# Mutating a nanobody against an Acinetobacter HEPN protein

The target is the HEPN AbiJ-N-terminal domain-containing protein from Acinetobacter.

Target sequence: MRFSERYGYKPVREIIQKESMDDALKNSIWNVFKQIIIEQGKFTKHSSLPNIQDYNLYTFFRAYWITFLKKPLDEMPNTVSNIQKDIYQHFFNQLKWYEIYDLIEFTIDHLPSDWKKTRYQETLIKLINAVLERENSAYRIIENKIILITSEQEIQSIEEALESTNPYSDVQQHLNQGRIQT

Starting nanobody, numbered sequentially rather than by an antibody scheme: QVQLVESGGGLVQTGGSLRLSCAASGRTSGIVIMGWFRQAPGKEREFVSSIFPAVGITFYANSVKGRFTISRDNAKNTVYLQMNSLKAEDTAVYYCAATVRLLGDISDAESYDYWGQGTQVTVSS

In silico complex, binder last:
Amino acid sequence: MRFSERYGYKPVREIIQKESMDDALKNSIWNVFKQIIIEQGKFTKHSSLPNIQDYNLYTFFRAYWITFLKKPLDEMPNTVSNIQKDIYQHFFNQLKWYEIYDLIEFTIDHLPSDWKKTRYQETLIKLINAVLERENSAYRIIENKIILITSEQEIQSIEEALESTNPYSDVQQHLNQGRIQT
Amino acid sequence: QVQLVESGGGLVQTGGSLRLSCAASGRTSGIVIMGWFRQAPGKEREFVSSIFPAVGITFYANSVKGRFTISRDNAKNTVYLQMNSLKAEDTAVYYCAATVRLLGDISDAESYDYWGQGTQVTVSS
Repeated sequence: MRFSERYGYKPVREIIQKESMDDALKNSIWNVFKQIIIEQGKFTKHSSLPNIQDYNLYTFFRAYWITFLKKPLDEMPNTVSNIQKDIYQHFFNQLKWYEIYDLIEFTIDHLPSDWKKTRYQETLIKLINAVLERENSAYRIIENKIILITSEQEIQSIEEALESTNPYSDVQQHLNQGRIQT
Repeated sequence: QVQLVESGGGLVQTGGSLRLSCAASGRTSGIVIMGWFRQAPGKEREFVSSIFPAVGITFYANSVKGRFTISRDNAKNTVYLQMNSLKAEDTAVYYCAATVRLLGDISDAESYDYWGQGTQVTVSS
């Protein structure tokens, strides 16, 4: 518990985020993407500062530009620095909370196939699920999809009451913080 | 290149506590994950705990959950393993590990590029 929470300057964070995404959750998801997707993409066939097509993740960045953003290929930046700026800008300034979940699913589906052998997909899923749990999201990744998790009963909209066993592969059994879906 | 140096090992009685430290030096800005493995005589090196420093997410082997806590001091590039309620079966050489590139499962020793020399932990009854 932080100083501000201990002394009542800031509420203890207990609210389940069902149709929202606060800055802490959003920033934490971004940090996972940066660490797993962006930083790993820097390992290239060539020595340094090459064009975007020299990076191990070129196929992913191209799919992101064309399929997720749906922008003209001729406008795709030709350097990693510029495409990373575009990803950052889009993520923080244009995506709604539900589109950030769309991006998570998109990323899982479009990791390069050779990355499956190195288990990047499994690590990405584990990290995102850990962030979702820590930051009190109502959602988890199950079988490569973002799934709404309900307590043993979906009581009312709100304020109410977490953790039973279910078919979730990487998530602790479920929410058990006594919160009810809001 | 990353260098890892462990400290804090020693002899402790059952039920006691120890705190291990792992200081990272060199090109540490690219470290994706740091963790602890242990190896008892005649056994394979086994996963104990890990932390992803940039996001502060931690993982634990089932045998140590609730007893061990991994933490990091980002300013010092140091990872700690607080070991409480120690048992005879915790006796092992403890190794710090790190990598800048994810090559596999976080619980597999082969996923880590850099290793410390190890520090002995002995739990006596």

All structures and effects on binding here are a prediction model's plausible guesses, not measurements.

## Leu102Trp and Gly104Leu

In the binder's CDR3, Leu102 rests against target Tyr120 and Thr123 and makes a backbone hydrogen bond to Tyr120. Gly104 grazes target Thr118, Arg119 and Thr123.

Carrying both mutations, the binder forms a weaker predicted interaction than the starting design. No reliable pose emerges, so we can only suspect that the added bulk fits poorly.

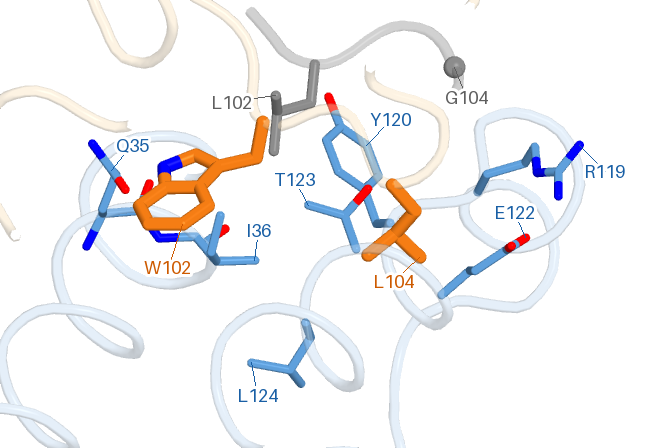
Leu102Trp and Gly104Leu overlaid on the earlier pose near target Arg119, Tyr120 and Thr123, with old side chains gray, new ones orange and target residues blue. In every panel, a dashed line is a polar contact in that particular model; only those that persist from model to model count as bonds in the text.

## Gly104Lys and Asp105Ala

Beside the binder's lightly touching Gly104, Asp105 forms a salt bridge with target Arg119, though it also lies near the negative target Glu122.

Following these mutations, the target is expected to be bound far worse than by the running best, still the starting design. The model cannot place this mutant confidently. Removing a negative charge and adding a positive one near target Arg119 may turn attraction into repulsion.

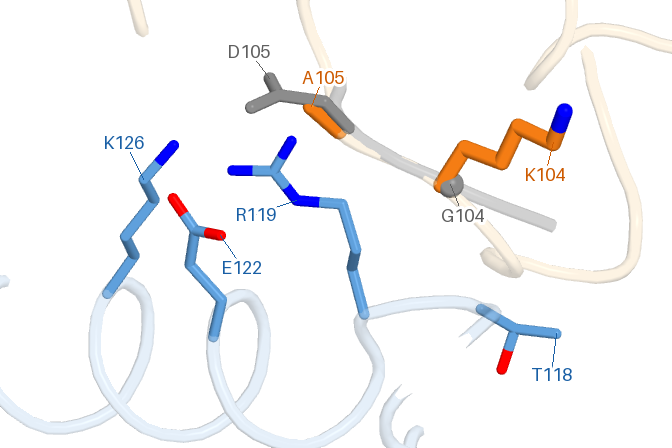
Gly104Lys and Asp105Ala overlaid on the earlier pose near target Thr118, Arg119, Glu122 and Lys126.

## Arg101Ile and Asp105Tyr

In CDR3, Arg101 leans on target Phe43, while Asp105 pairs with target Arg119.

Following these mutations, the binder is predicted to bind much more weakly. Its pose is uncertain. Losing Asp105 is again a possible cause, but neither mutation is tested alone.

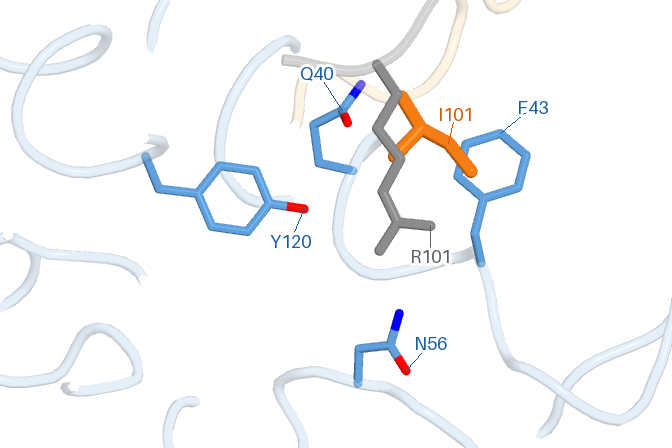
Arg101Ile with target Gln40, Phe43, Asn56 and Tyr120.

## Leu102Lys

Binder Leu102, which lies against target Tyr120 and Thr123, becomes a charged residue.

With Leu102Lys, the modelled interaction is weaker than that of the running best. There is no dependable pose, but partly burying a charge in a leucine's place is probably costly.

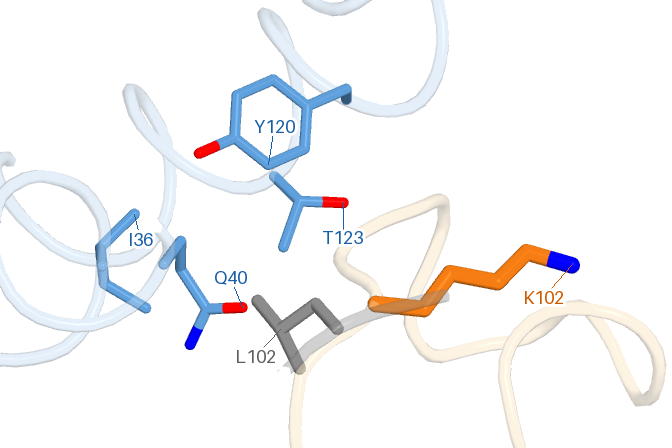
Leu102Lys with target Ile36, Gln40, Tyr120 and Thr123.

## Gly56Leu and Leu102Val

Gly56, in CDR2, just brushes target Arg134. Leu102, against target Tyr120 and Thr123, becomes shorter while staying hydrophobic.

The target is predicted to be bound better than before, and this mutant becomes the running best. In a shifted pose, Val102 lacks the hydrogen bond to target Tyr120 but packs against target Gln40, Tyr120 and Thr123. Binder Gly104 gains a backbone hydrogen bond to target Thr123, and binder Asp108 a salt bridge to target Arg119. Leu56 still only brushes target Arg134. Valine may let CDR3 settle better, although the two mutations' effects cannot be separated.

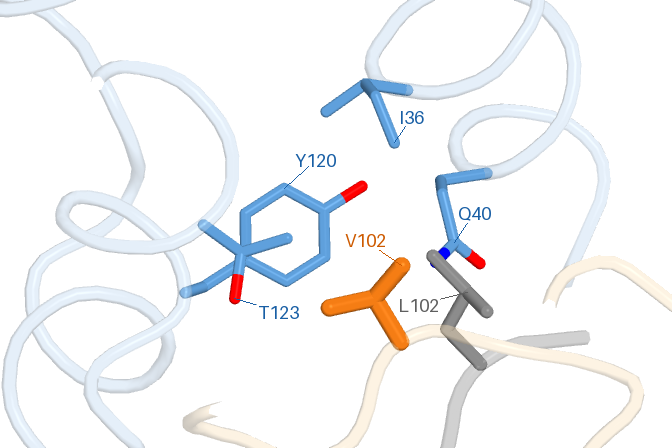
Leu102Val with target Ile36, Gln40, Tyr120 and Thr123.

## Ala54Asn

Ala54, in CDR2, makes only glancing contact with target Gln35.

Following Ala54Asn, the binder is expected to bind more weakly. The pose moves, yet asparagine makes the same faint contact, so the contacts do not explain the loss.

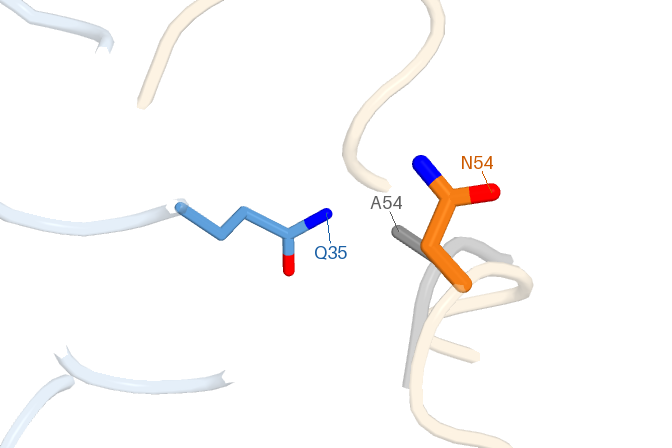
Ala54Asn beside target Gln35.

## Val100Tyr and Gly104Gln

In the running best's CDR3, Val100 skims target Phe43, and Gly104 makes its backbone hydrogen bond to target Thr123.

Carrying this pair, the binder forms a weaker computed interaction. Tyr100 finds no lasting partner, and Gln104 trades the hydrogen bond for contact with target Arg119. The pose changes, and binder Asp105 and Asp108 lose their salt bridges to target Lys126 and Arg119, respectively. The larger side chains may displace the loop.

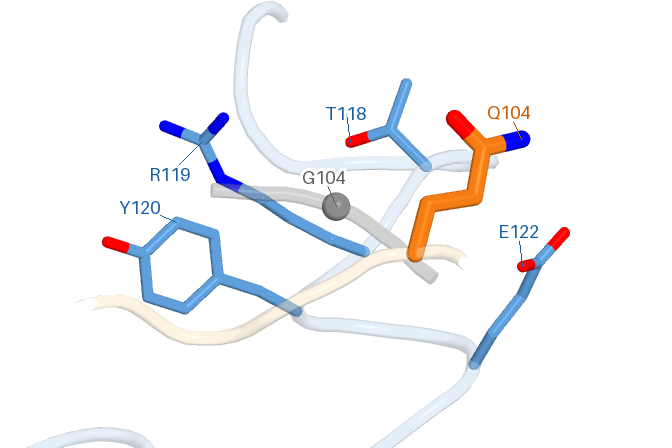
Gly104Gln with target Thr118, Arg119, Tyr120 and Glu122.

## Val55Leu

Val55, in CDR2, sits against Asn31 and Val32 on a target helix and makes a backbone hydrogen bond to target Arg134.

Following Val55Leu, the target is predicted to be bound better, so this mutation joins Gly56Leu and Leu102Val in the running best. Leu55 keeps both packing partners and also reaches target Gln35 and Leu127.

As the binder repositions, that hydrogen bond disappears, as do the links from binder Ile57, Gly104 and Asp108 to target Ala130, Thr123 and Arg119, respectively. Leucine's longer hydrophobic reach apparently outweighs these losses.

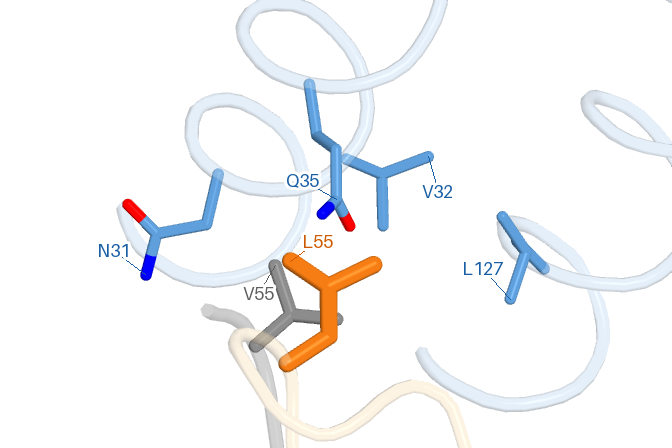
Val55Leu with target Asn31, Val32, Gln35 and Leu127.

## Ser107Asp

Ser107, in CDR3, has no consistent contact with the target.

Following Ser107Asp, the binder is expected to bind about as strongly as before, and the mutation is not kept. Aspartate also finds no partner, which probably explains why its charge matters little.

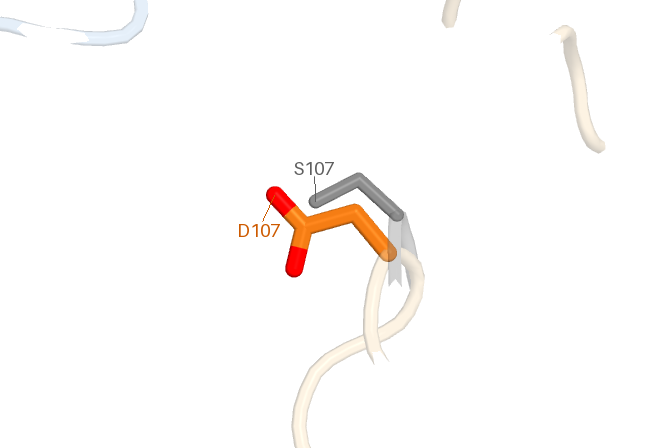
Ser107Asp, with no target residue near enough to draw.

## Ala54Asn and Asp108Glu

Binder Ala54 grazes target Gln35, while Asp108 in CDR3 now lacks a stable partner.

With both mutations, the predicted interaction roughly matches that of the running best, which stays unchanged. Asn54 remains marginal, but the pose adjusts and binder Glu108 and Asp105 both form salt bridges with target Arg119. Such pairs may do little more than repay the cost of taking charges out of water.

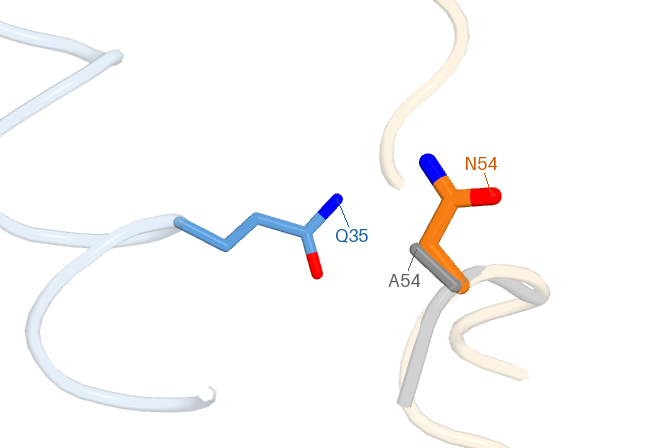
Ala54Asn in the double mutant, beside target Gln35.

## Val102Ile and Gly104Tyr

Binder Val102 nestles against target Gln40, Tyr120 and Thr123, with a backbone hydrogen bond to Gln40. Gly104 lightly touches target Lys117, Arg119 and Thr123.

Following these mutations, the target is expected to be bound worse than by the running best. Ile102 adds contacts with target Ile36 and Thr118 but loses the hydrogen bond, and Tyr104 lies against target Arg119. Either larger residue could be crowding the loop.

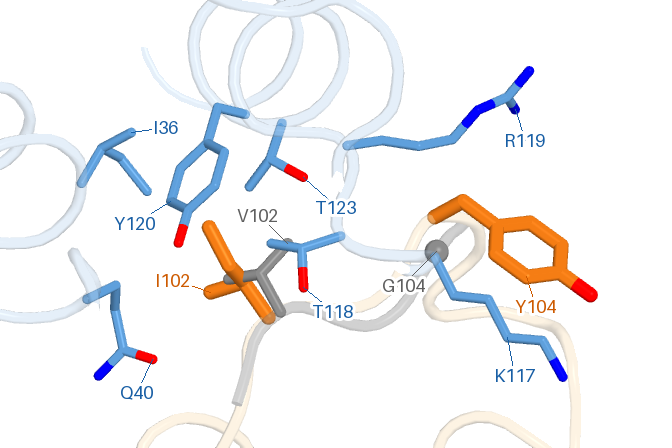
Val102Ile and Gly104Tyr with target Ile36, Gln40, Thr118, Arg119, Tyr120 and Thr123.

## Ala54Asn alongside Leu55

Binder Ala54, still just touching target Gln35, is again mutated alone, now with leucine as its neighbor.

The binder is predicted to bind about as strongly as before, so alanine stays. Asn54 hardly engages target Gln35, although binder Gly104 and Asp108 regain their links to target Thr123 and Arg119. Since this mutation was unfavorable alongside Val55, its effect may depend on its surroundings.

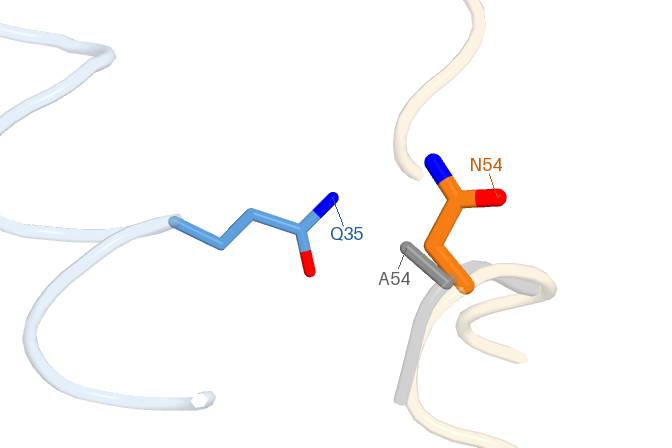
Ala54Asn next to target Gln35.

## Ser107Asp and Asp108Glu

Neither of these CDR3 residues touches the target steadily in the running best.

Carrying both mutations, the binder forms a modelled interaction about equal to that of the running best, and neither is kept. In an altered pose, Asp107 stays unengaged, Glu108 only brushes target Arg119, and binder Gly104 recovers its hydrogen bond to target Thr123. Both mutated positions seem peripheral.

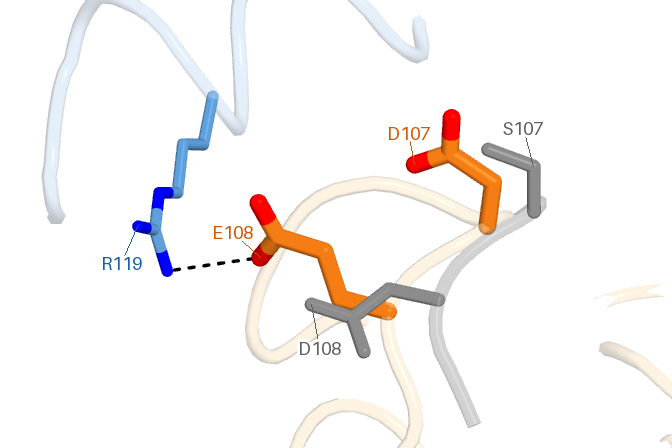
Ser107Asp and Asp108Glu with target Arg119.

## Ile57Phe

Ile57, in CDR2, rests on Leu127 in a target helix.

Following Ile57Phe, the target is predicted to be bound far worse than by the running best. The ring contacts target Leu127, Ala130, Val131 and Arg134, but the binder moves: its Phe59 loses target Ala130, and its Val102 loses target Tyr120. The rigid ring probably gains local packing at the expense of the wider fit.

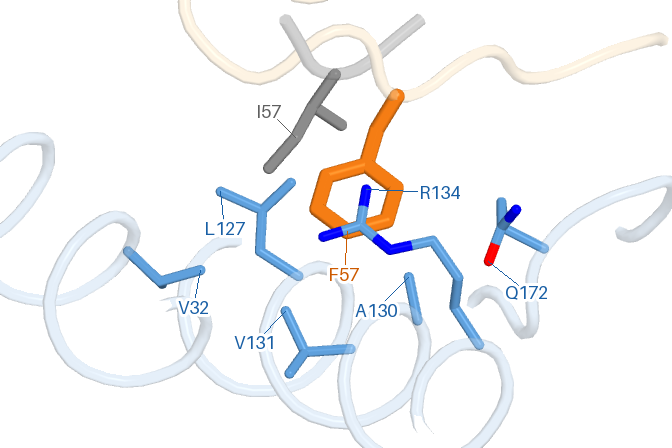
Ile57Phe with target Leu127, Ala130, Val131 and Arg134.

## Ile106Pro

Ile106, in CDR3, makes slight contact with target Lys126.

Following Ile106Pro, the binder is expected to bind more weakly. Proline grazes target Thr123 instead, and binder Val102 loses its backbone hydrogen bond to target Gln40. Proline's constrained backbone may distort the loop.

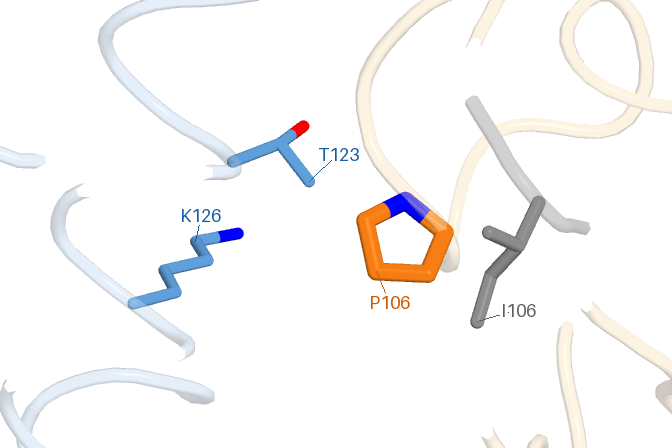
Ile106Pro with target Thr123 and Lys126.

## Val55Leu, Gly56Leu and Leu102Val together

The best design overall carries these three mutations. It is predicted to bind far better than the starting nanobody, with moderate confidence in the modelled interface.

Final sequence: QVQLVESGGGLVQTGGSLRLSCAASGRTSGIVIMGWFRQAPGKEREFVSSIFPALLITFYANSVKGRFTISRDNAKNTVYLQMNSLKAEDTAVYYCAATVRVLGDISDAESYDYWGQGTQVTVSS

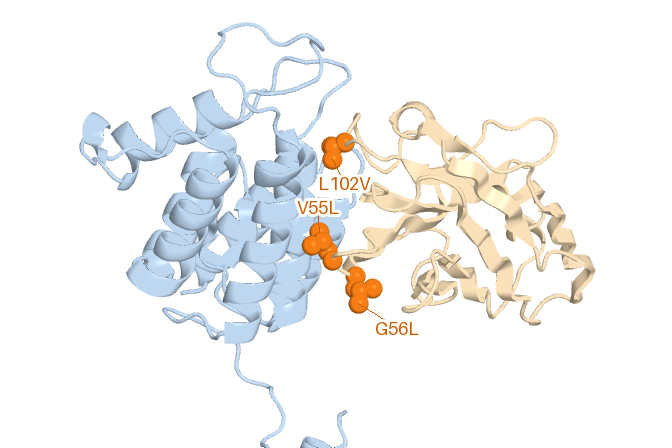
The final complex, with the target pale blue, the binder pale orange and the side chains changed by Val55Leu, Gly56Leu and Leu102Val as orange spheres.

## What this target wants from a binder

The predictions favor a hydrophobic CDR2 against the target's helices. Binder Phe52, Leu55, Ile57 and Phe59 all meet target Leu127. Size matters position by position: leucine is preferred to valine at 55, and isoleucine is strongly preferred to phenylalanine at 57.

In CDR3, they favor a compact hydrophobic residue at 102 against target Gln40, Tyr120 and Thr123, although valine's benefit is seen only together with Leu56. They also favor keeping Gly104 and Asp105. Every mutant replacing either fares worse, though each carries a second mutation. In the final model, binder Asp105 forms a salt bridge with target Lys126, and the untested framework Lys65 forms another with target Glu163.

The predictions argue against lysine at binder position 102, proline at 106 and added bulk around 102 and 104, and they show no gain from the acidic substitutions at 107 and 108. Extra contacts alone do not ensure better predicted binding, so judge each side chain by how the whole interface accommodates it.